# Designing a minibinder for a lysophospholipase L1-like esterase

How can a helical protein grip a surface built mostly from loops, where aromatic rings and prolines lie among polar backbone groups? It must cover the greasy parts without stranding hydrogen-bond partners. An 87-residue minibinder faces this problem on a lysophospholipase L1-like esterase from Desulfallaceae. All structures and binding effects here are computed, and only experiments could confirm them.

Target sequence: MTNTIICLGDSITFGYPLGPEFSWVNHLYRRTGINLVNRGVNGDTTLDMLRRYERYVPASKVTHVHILGGANDAWMGLDMAATKRNIQEMVKLSRQQGIIPMLGLVTPLTSDPIEGGTFLPFGMEAMVSWLARYRNWLSDYAVSESIMLIDYYTPLCIPGTGQGDGQYFYDECHLNDKGYMLMAEIAERAVLKLL

Starting binder: MEEIVKELIEFIREIIEEGEADTEDLYEILEEAEELLEAIEKGDGSEKEQKIMLYYVAFKLEMYFNKYGLKKYKSRFKKLKKRIKKV

Predicted structure:
């Protein structure tokens, strides 16, 4: 069976603002030739991703699903318990259908982006704090369930800080082409181990 | 807040009518804006929840403009965005 990886996610998977051609998914395809399908939807929460799961992840031709979400949940200040349940449910659905789940560790925010000016309803610090707690849970969950976790967070940060390095960011939350190329490099190392 | 949401709804409807790009995303955004207006009129949800939804609708509309390279609406949206940030 040829490997087919559905990349389920939000604007970070879609490749906003550049679009899918310049997403990390398409960069990874160009680097490897692996059959990857970009199913990023701008603005999706983990609940939105879960609601789309069955339509976007048809079991008959899919071997793996890559799940990268939670940034919009954090942006909205949603109840993290619900976010956790949504991730767990997507993992459960995947395993029930013989689809191998992979998890992405959510990308950082930057205070020094090239463009800036995004809406942050609760401010930078609240979203950063929410995501830090979520990443801690996601890391523990991935270990406990023996799920591959791809660390997009650490390489995008200024070393030794929790701050995204502005050179990789279009705005406070979204990446530029350089950032998406780095994500593709990170994903390549992980995906080649799996295959 | 109600007046801003009504203006946003009319703006989205105008963009749909002009048909400069694919409108499927716009109908979804419109539905969310209309649900927000209904919630405000009924007093459903907290002011905080309504404010978050307003920001979310505006954010999705901005992403729509970028997705399709629509510069035509930029000035009008920028003015509306400033008013939204003051809510």
């Amino acid at each position: 069976m040829t490997n087919t990886i559905i990349c389920l996610g939000d604007s970070i998977t879609f490749g906003y603002p550049l679009g899918p051609e310049f997403s990390w998914v398409n960069h990874l395809y160009r680097r490897t030739g692996i059959n990857l399908v970009n199913r990023g939807v701008n603005g999706d929460t983990t609940l939105d991703m879960l609601r789309r799961y069955e339509r976007y992840v048809p079991a008959s031709k899919v071997t793996h699903v890559h799940i990268l979400g939670g940034a919009n949940d954090a942006w909205m200040g949603l109840d993290m318990a619900a976010t956790k349940r949504n991730i767990q449910e997507m993992v459960k659905l995947s395993r029930q259908q013989g689809i191998i789940p992979m998890l992405g560790l959510v990308t950082p925010l930057t205070s020094d982006p090239i463009e800036g000016g995004t809406f942050l309803p609760f401010g930078m610090e609240a979203m950063v704090s929410w995501l830090a707690r979520y990443r801690n849970w996601l890391s523990d969950y991935a270990v406990s369930e023996s799920i591959m976790l791809i660390d997009y967070y650490t390489p995008l940060c200024i070393p030794g800080t929790g701050q995204g390095d502005g050179q990789y960011f279009y705005d406070e939350c979204h990446l530029n082409d350089k950032g998406y190329m780095l994500m593709a490099e990170i994903a390549e190392r992980a995906v080649l181990k799996l295959l | 807040m109600e007046e801003i949401v009504k203006e946003l709804i009319e703006f989205i409807r105008e963009i749909i009518e002009e048909g400069e790009a694919d409108t499927e995303d716009l109908y979804e955004i419109l539905e969310e804006a209309e649900e927000l207006l209904e919630a405000i009129e009924k007093g459903d949800g907290s002011e905080k929840e309504q404010k978050i939804m307003l920001y979310y609708v505006a954010f999705k509309l901005e992403m729509y403009f970028n997705k399709y390279g629509l510069k035509k609406y930029k000035s009008r949206f920028k003015k509306l965005k400033k008013r939204i940030k003051k809510v």

Each variant is made from the baseline, the best design so far, and compared with it. Mutations always belong to the binder.

## 1. Ile52 to Tyr, Phe59 to Ser, Lys81 to Met

On binder helix 3, Ile52 touches target Met76 and Phe122, and Phe59 touches target His174. Helix 4's Lys81 lies against target Phe119. Where does this variant land relative to the baseline?

Far below it, by prediction. No reliable binding arrangement emerges. Crowding at 52 or lost packing at 59 could contribute, but neither is tested alone.

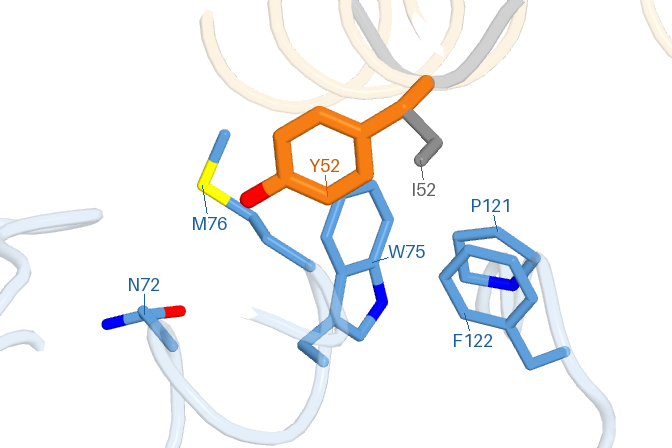
Ile52 (gray) to Tyr (orange), overlaid on the baseline pose, with target Trp75, Met76, Pro121 and Phe122 (blue). Only one of the repeated predictions is pictured each time, with dashes for its possible hydrogen bonds; the text follows the consensus of the predictions, so the two can differ.

## 2. Lys85 to Arg

Lys85, on binder helix 4, rests against target Phe119. Is the arginine variant worth synthesizing for tighter binding?

Likely yes: predicted binding improves, making this the baseline. Arg85 keeps that contact, hydrogen-bonds to the backbone of target Gly117 and Thr118, and forms a salt bridge with target Glu172. Its broad guanidinium group probably engages more partners than lysine's amine can.

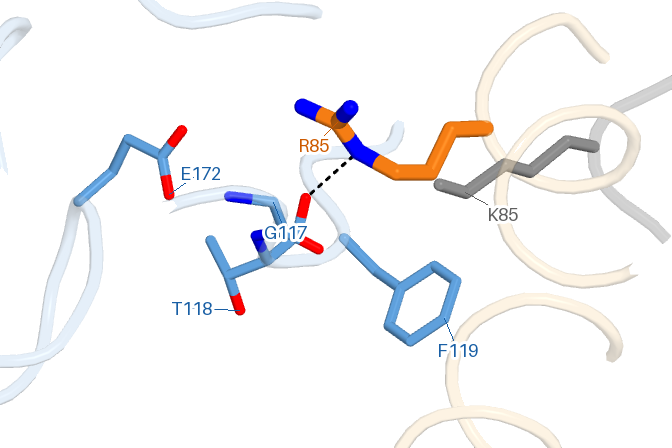
Lys85 to Arg, with target Gly117, Thr118, Phe119 and Glu172.

## 3. Lys48 to Ile, Tyr55 to Leu, Ile84 to Met

Binder Lys48 touches target Phe122, and binder Ile84 touches target Phe119. Helix 3's Tyr55 nestles among target Trp75, Phe119, Leu120 and Pro121. Do these mutations leave binding intact?

No, modelled binding is severely impaired, with no dependable placement. Leucine may be unable to replace tyrosine's broad ring, though the other mutations could share the blame.

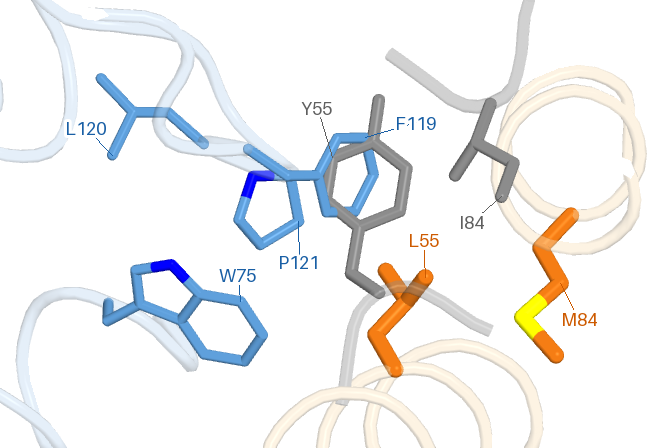
Tyr55 to Leu and Ile84 to Met, with target Trp75, Phe119, Leu120 and Pro121.

## 4. Arg85 to Glu

Binder Arg85 holds the target's Gly117–Phe119 stretch and pairs with its Glu172. Does reversing the charge gain or lose affinity?

It loses predicted affinity. The binder shifts, and Glu85 retains only the contact with target Phe119. The likely reason is that a carboxylate cannot donate hydrogen bonds to backbone carbonyls or pair with another acid.

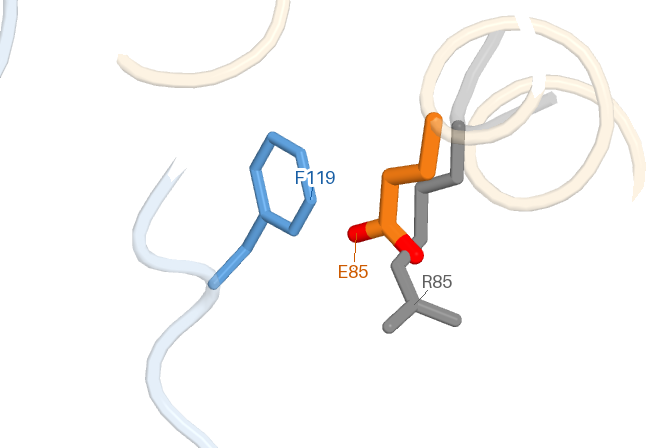
Arg85 to Glu beside target Phe119, with the old binder overlaid on the new pose.

## 5. Lys51 to Tyr, Tyr55 to Met, Glu62 to Val

Along binder helix 3, Lys51 hydrogen-bonds to target Pro121's backbone, Tyr55 spans target Trp75 and Phe119–Pro121, and Glu62 touches target Phe119. Would these mutations be a gain or a loss?

A predicted loss. In a shifted pose, Tyr51 and Met55 reach only target Phe119, and Val62 has no stable partner. Giving up the backbone bond and the broad aromatic packing plausibly hurts.

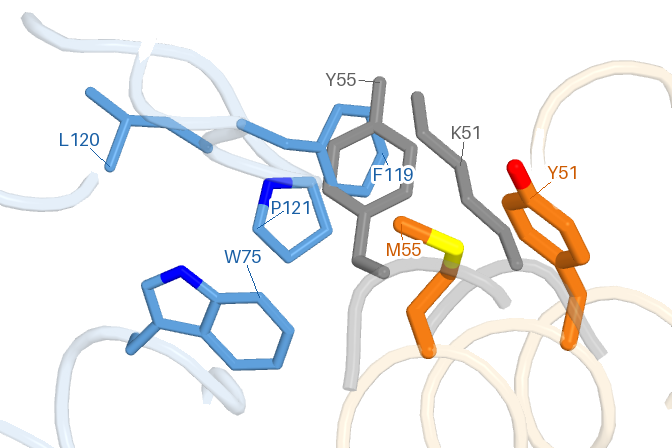
Tyr55 to Met and Lys51 to Tyr, with target Trp75, Phe119, Leu120 and Pro121.

## 6. Lys48 to Leu, Asn66 to Tyr, Arg85 to Asn

Binder Lys48 touches target Phe122, Asn66 hydrogen-bonds to target Tyr16, and Arg85 engages target Gly117–Phe119 and Glu172. How do these mutations rate?

Most likely very harmful: the model finds no convincing complex. Asparagine is probably too short to replace Arg85, although its effect is not isolated.

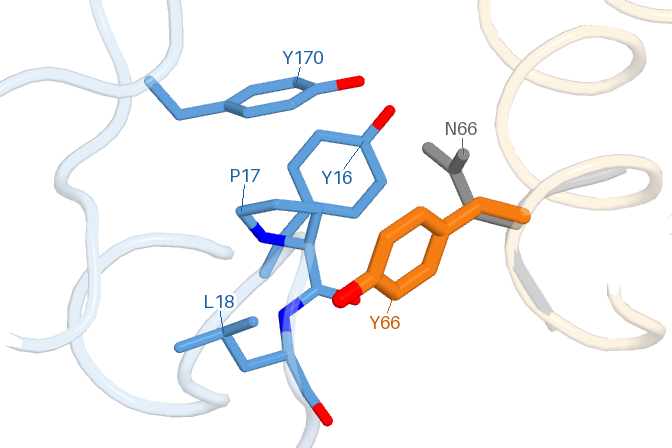
Asn66 to Tyr, overlaid on the baseline pose, with target Tyr16, Pro17, Leu18 and Tyr170.

## 7. Asn66 to His

Asn66, on binder helix 3, hydrogen-bonds to target Tyr16. Where does the histidine variant land relative to the baseline?

Below it in predicted binding. His66 lies against target Tyr16 and Pro17 without that bond, and binder Lys51 loses its bond to target Pro121. The new packing apparently fails to compensate.

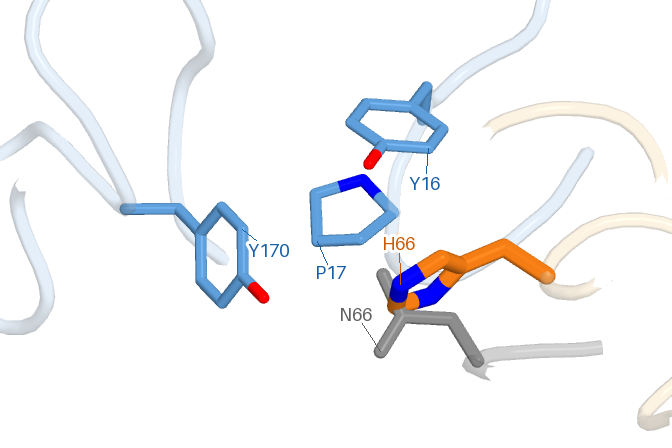
Asn66 to His, with target Tyr16, Pro17 and Tyr170.

## 8. Ala58 to Lys, Phe77 to Gln, Lys81 to Asn

All three binder residues touch target Phe119, and Lys81 also bonds to target Gly117's backbone. Is this variant worth making for tighter binding?

No, it is expected to bind far worse, and its placement is uncertain. A long, charged residue at 58 and less nonpolar surface on helix 4 may spoil the seat for target Phe119.

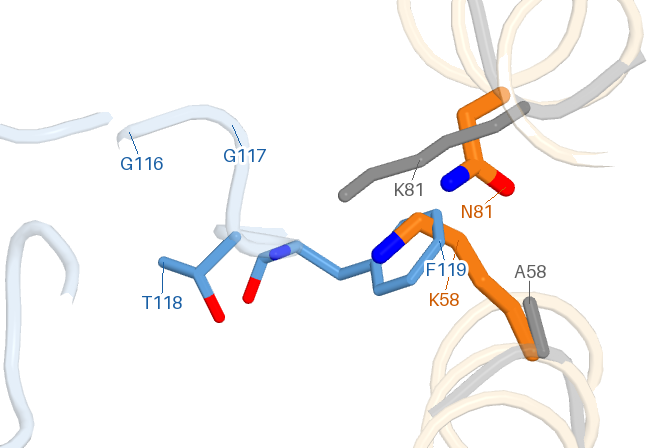
Lys81 to Asn and Ala58 to Lys, overlaid on the baseline pose, with target Gly116–Phe119.

## 9. Tyr56 to Trp, Asn66 to His

On binder helix 3, Tyr56 only grazes target Trp75, while Asn66 bonds to target Tyr16. Does this pair leave binding intact?

Yes, and predicted binding improves, so both carry forward. Trp56 covers target Gly43, while His66 touches target Tyr16, Pro17 and Tyr170, hydrogen-bonding to the last. Since His66 alone loses ground, Trp56 makes the difference here, perhaps by seating the helix so that histidine finds its partner.

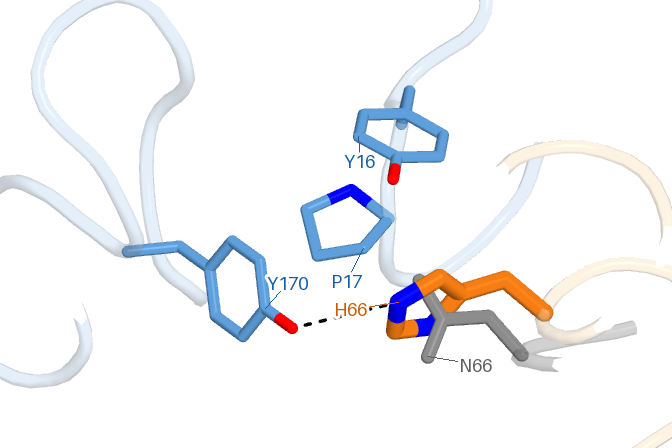
Asn66 to His, with target Tyr16, Pro17 and Tyr170.

## 10. Trp56 to His, Phe59 to Arg, Lys67 to Glu

Binder Trp56 touches target Gly43, Phe59 touches target Tyr16 and His174, and Lys67 has no lasting contact. Does this variant gain or lose affinity?

It gains computed affinity and becomes the baseline. His56 bonds to target Gly43's backbone and touches target Met76, Arg59 meets target Trp75, and Glu67 meets target Phe14. The binder moves, its Glu28 and Lys60 forming salt bridges with target Arg52 and Asp48, respectively. Better polar pairing may explain the joint gain.

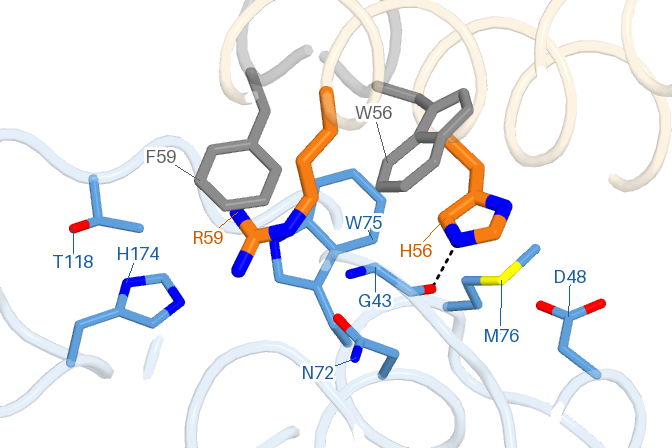
Phe59 to Arg and Trp56 to His, with target Gly43, Asp48, Trp75 and Met76.

## 11. Arg59 to Val, Lys60 to Glu, Glu67 to Asp

Binder Arg59 touches target Trp75, Lys60 pairs with target Asp48, and Glu67 touches target Phe14. Would these mutations be a gain or a loss?

A large predicted loss. The pose changes: Val59 meets target Phe119, Glu60 has no stable partner, and Asp67 just brushes target Tyr16. Breaking the salt bridge and shortening residue 59 are plausible causes.

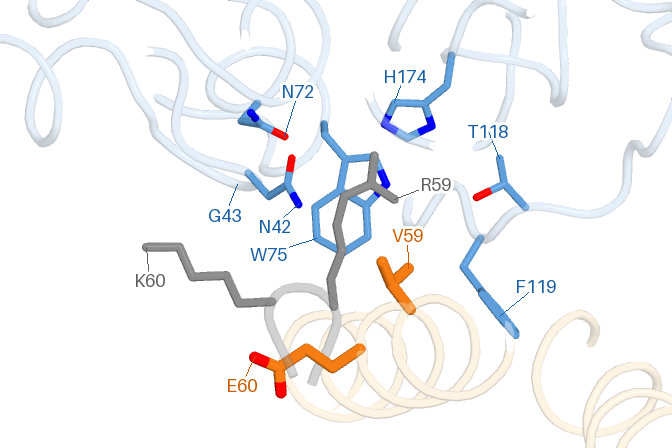
Arg59 to Val and Lys60 to Glu, with target Gly43, Trp75 and Phe119.

## 12. Glu28 to Tyr, Ile52 to Leu, Arg59 to Met

Glu28, on binder helix 2, pairs with target Arg52 and Arg55. Binder Ile52 touches target Met76, Pro121 and Phe122, while Arg59 touches target Trp75. How do these mutations rate?

Neutral by prediction, so the baseline stays. Tyr28 lies against target Arg52 and hydrogen-bonds to target Arg55, Leu52 keeps target Pro121 and Phe122, and Met59 touches target Gly43 and Trp75. The replacements seem to do comparable work, though opposing effects could cancel.

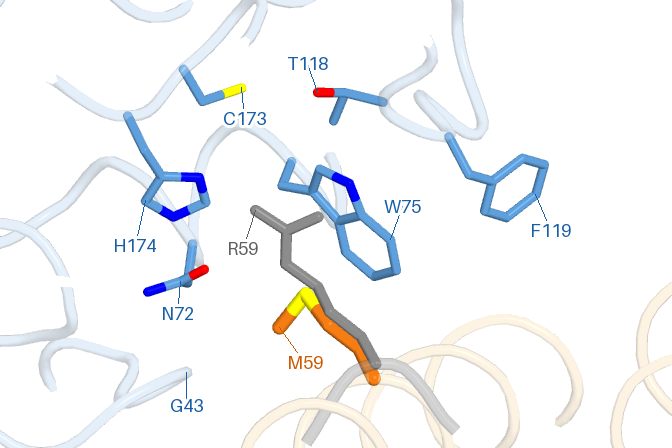
Arg59 to Met, with target Gly43, Asn72 and Trp75.

## 13. Arg59 to Phe, Met63 to Asp, Arg85 to Tyr

Binder Arg59 touches target Trp75, Met63 touches target Tyr16 and Asn42, and Arg85 now touches only target Phe119. Where does this variant land?

Far below the baseline in the model, without a trustworthy pose. Earlier baselines tolerate Phe59, so suspicion leans toward burying a charge at 63 or losing Arg85.

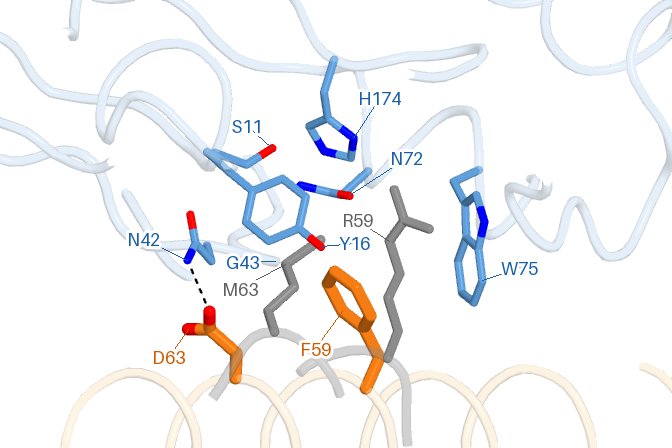
Met63 to Asp and Arg59 to Phe, with target Tyr16, Asn42 and Trp75.

## 14. Ile15 to Val, Lys48 to Gln, Met63 to Ala

Ile15, on binder helix 1, has no regular target contact. Binder Lys48 touches target Phe122, and Met63 touches target Tyr16 and Asn42. Is this variant worth synthesizing?

Likely yes: predicted binding improves, and all three carry forward. Gln48 keeps target Phe122 and adds a bond to target Pro121's backbone, Ala63 touches target Tyr16, and Val15 remains uninvolved. The binder shifts, restoring Lys51's bond to target Pro121 while losing Glu28's bridge to target Arg52 and His56's bond to target Gly43. A smaller residue at 63 may permit this reseating, but no mutation earns sole credit.

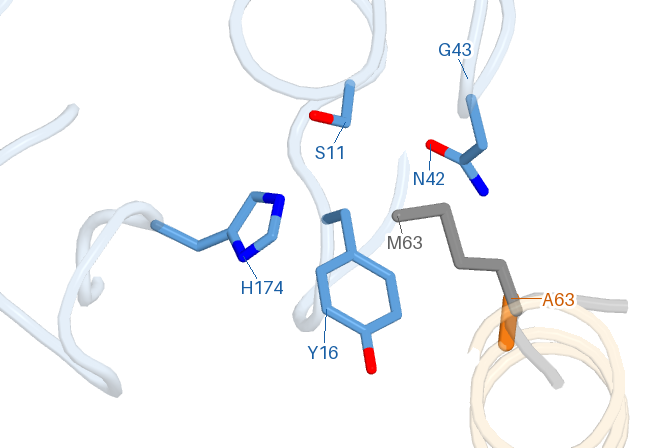
Met63 to Ala, with target Tyr16, Asn42 and His174.

## 15. Gly45 to Ala

Gly45 sits in a binder loop without persistent target contact. Does alanine leave binding intact?

Yes, predicted binding is essentially untouched, and the baseline stays. Ala45 also lacks a partner, which probably explains the tolerance, although binder Lys51's bond to target Pro121 disappears.

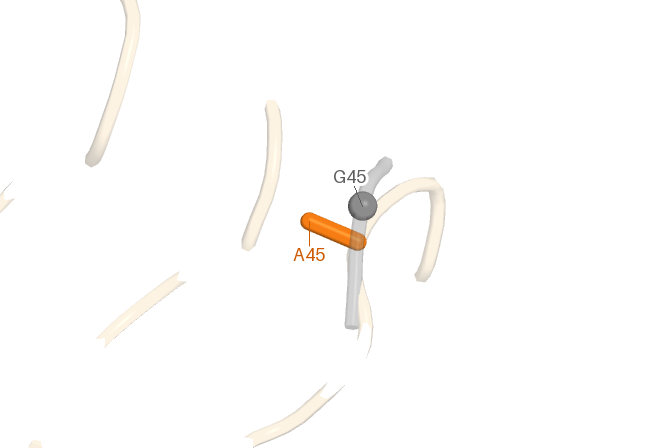
Gly45 to Ala, with no target residue close enough to draw.

## What this target wants from a binder

Variant 14 is the best design, with a confidently modelled interface and far better predicted binding than the start. It carries Val15, Gln48, His56, Arg59, Ala63, His66, Glu67 and Arg85.

Final binder: MEEIVKELIEFIREVIEEGEADTEDLYEILEEAEELLEAIEKGDGSEQEQKIMLYHVARKLEAYFHEYGLKKYKSRFKKLKKRIRKV

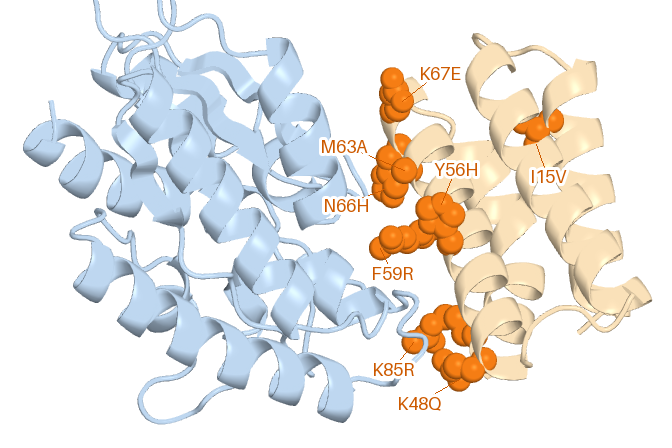
The final complex, with the target pale blue, the binder pale orange and side chains that differ from the start as orange spheres.

The predictions favor helices 3 and 4 enclosing target Phe119, using small Ala58, nonpolar Ile84 and the long side chains of Lys81 and Arg85. They favor aromatic Tyr55 against target Trp75 and Pro121, and an aliphatic residue at 52 against target Phe122. Hydrogen-bond donors at binder positions 48, 51, 81 and 85 secure the same loop's backbone, with arginine at 85 having the clearest individual support.

Elsewhere, the favored combinations put Arg59 against target Trp75 and Asn72, Ala63 against target Tyr16, and His66 within bonding reach of target Tyr170, although histidine at 66 is disfavored when introduced alone.

The predictions argue against an acid at binder position 85. Less certainly, because these mutations come in groups, they argue against removing the ring at 55, placing small residues at 59 or acids at 60 and 63, and crowding target Phe119 with polar groups.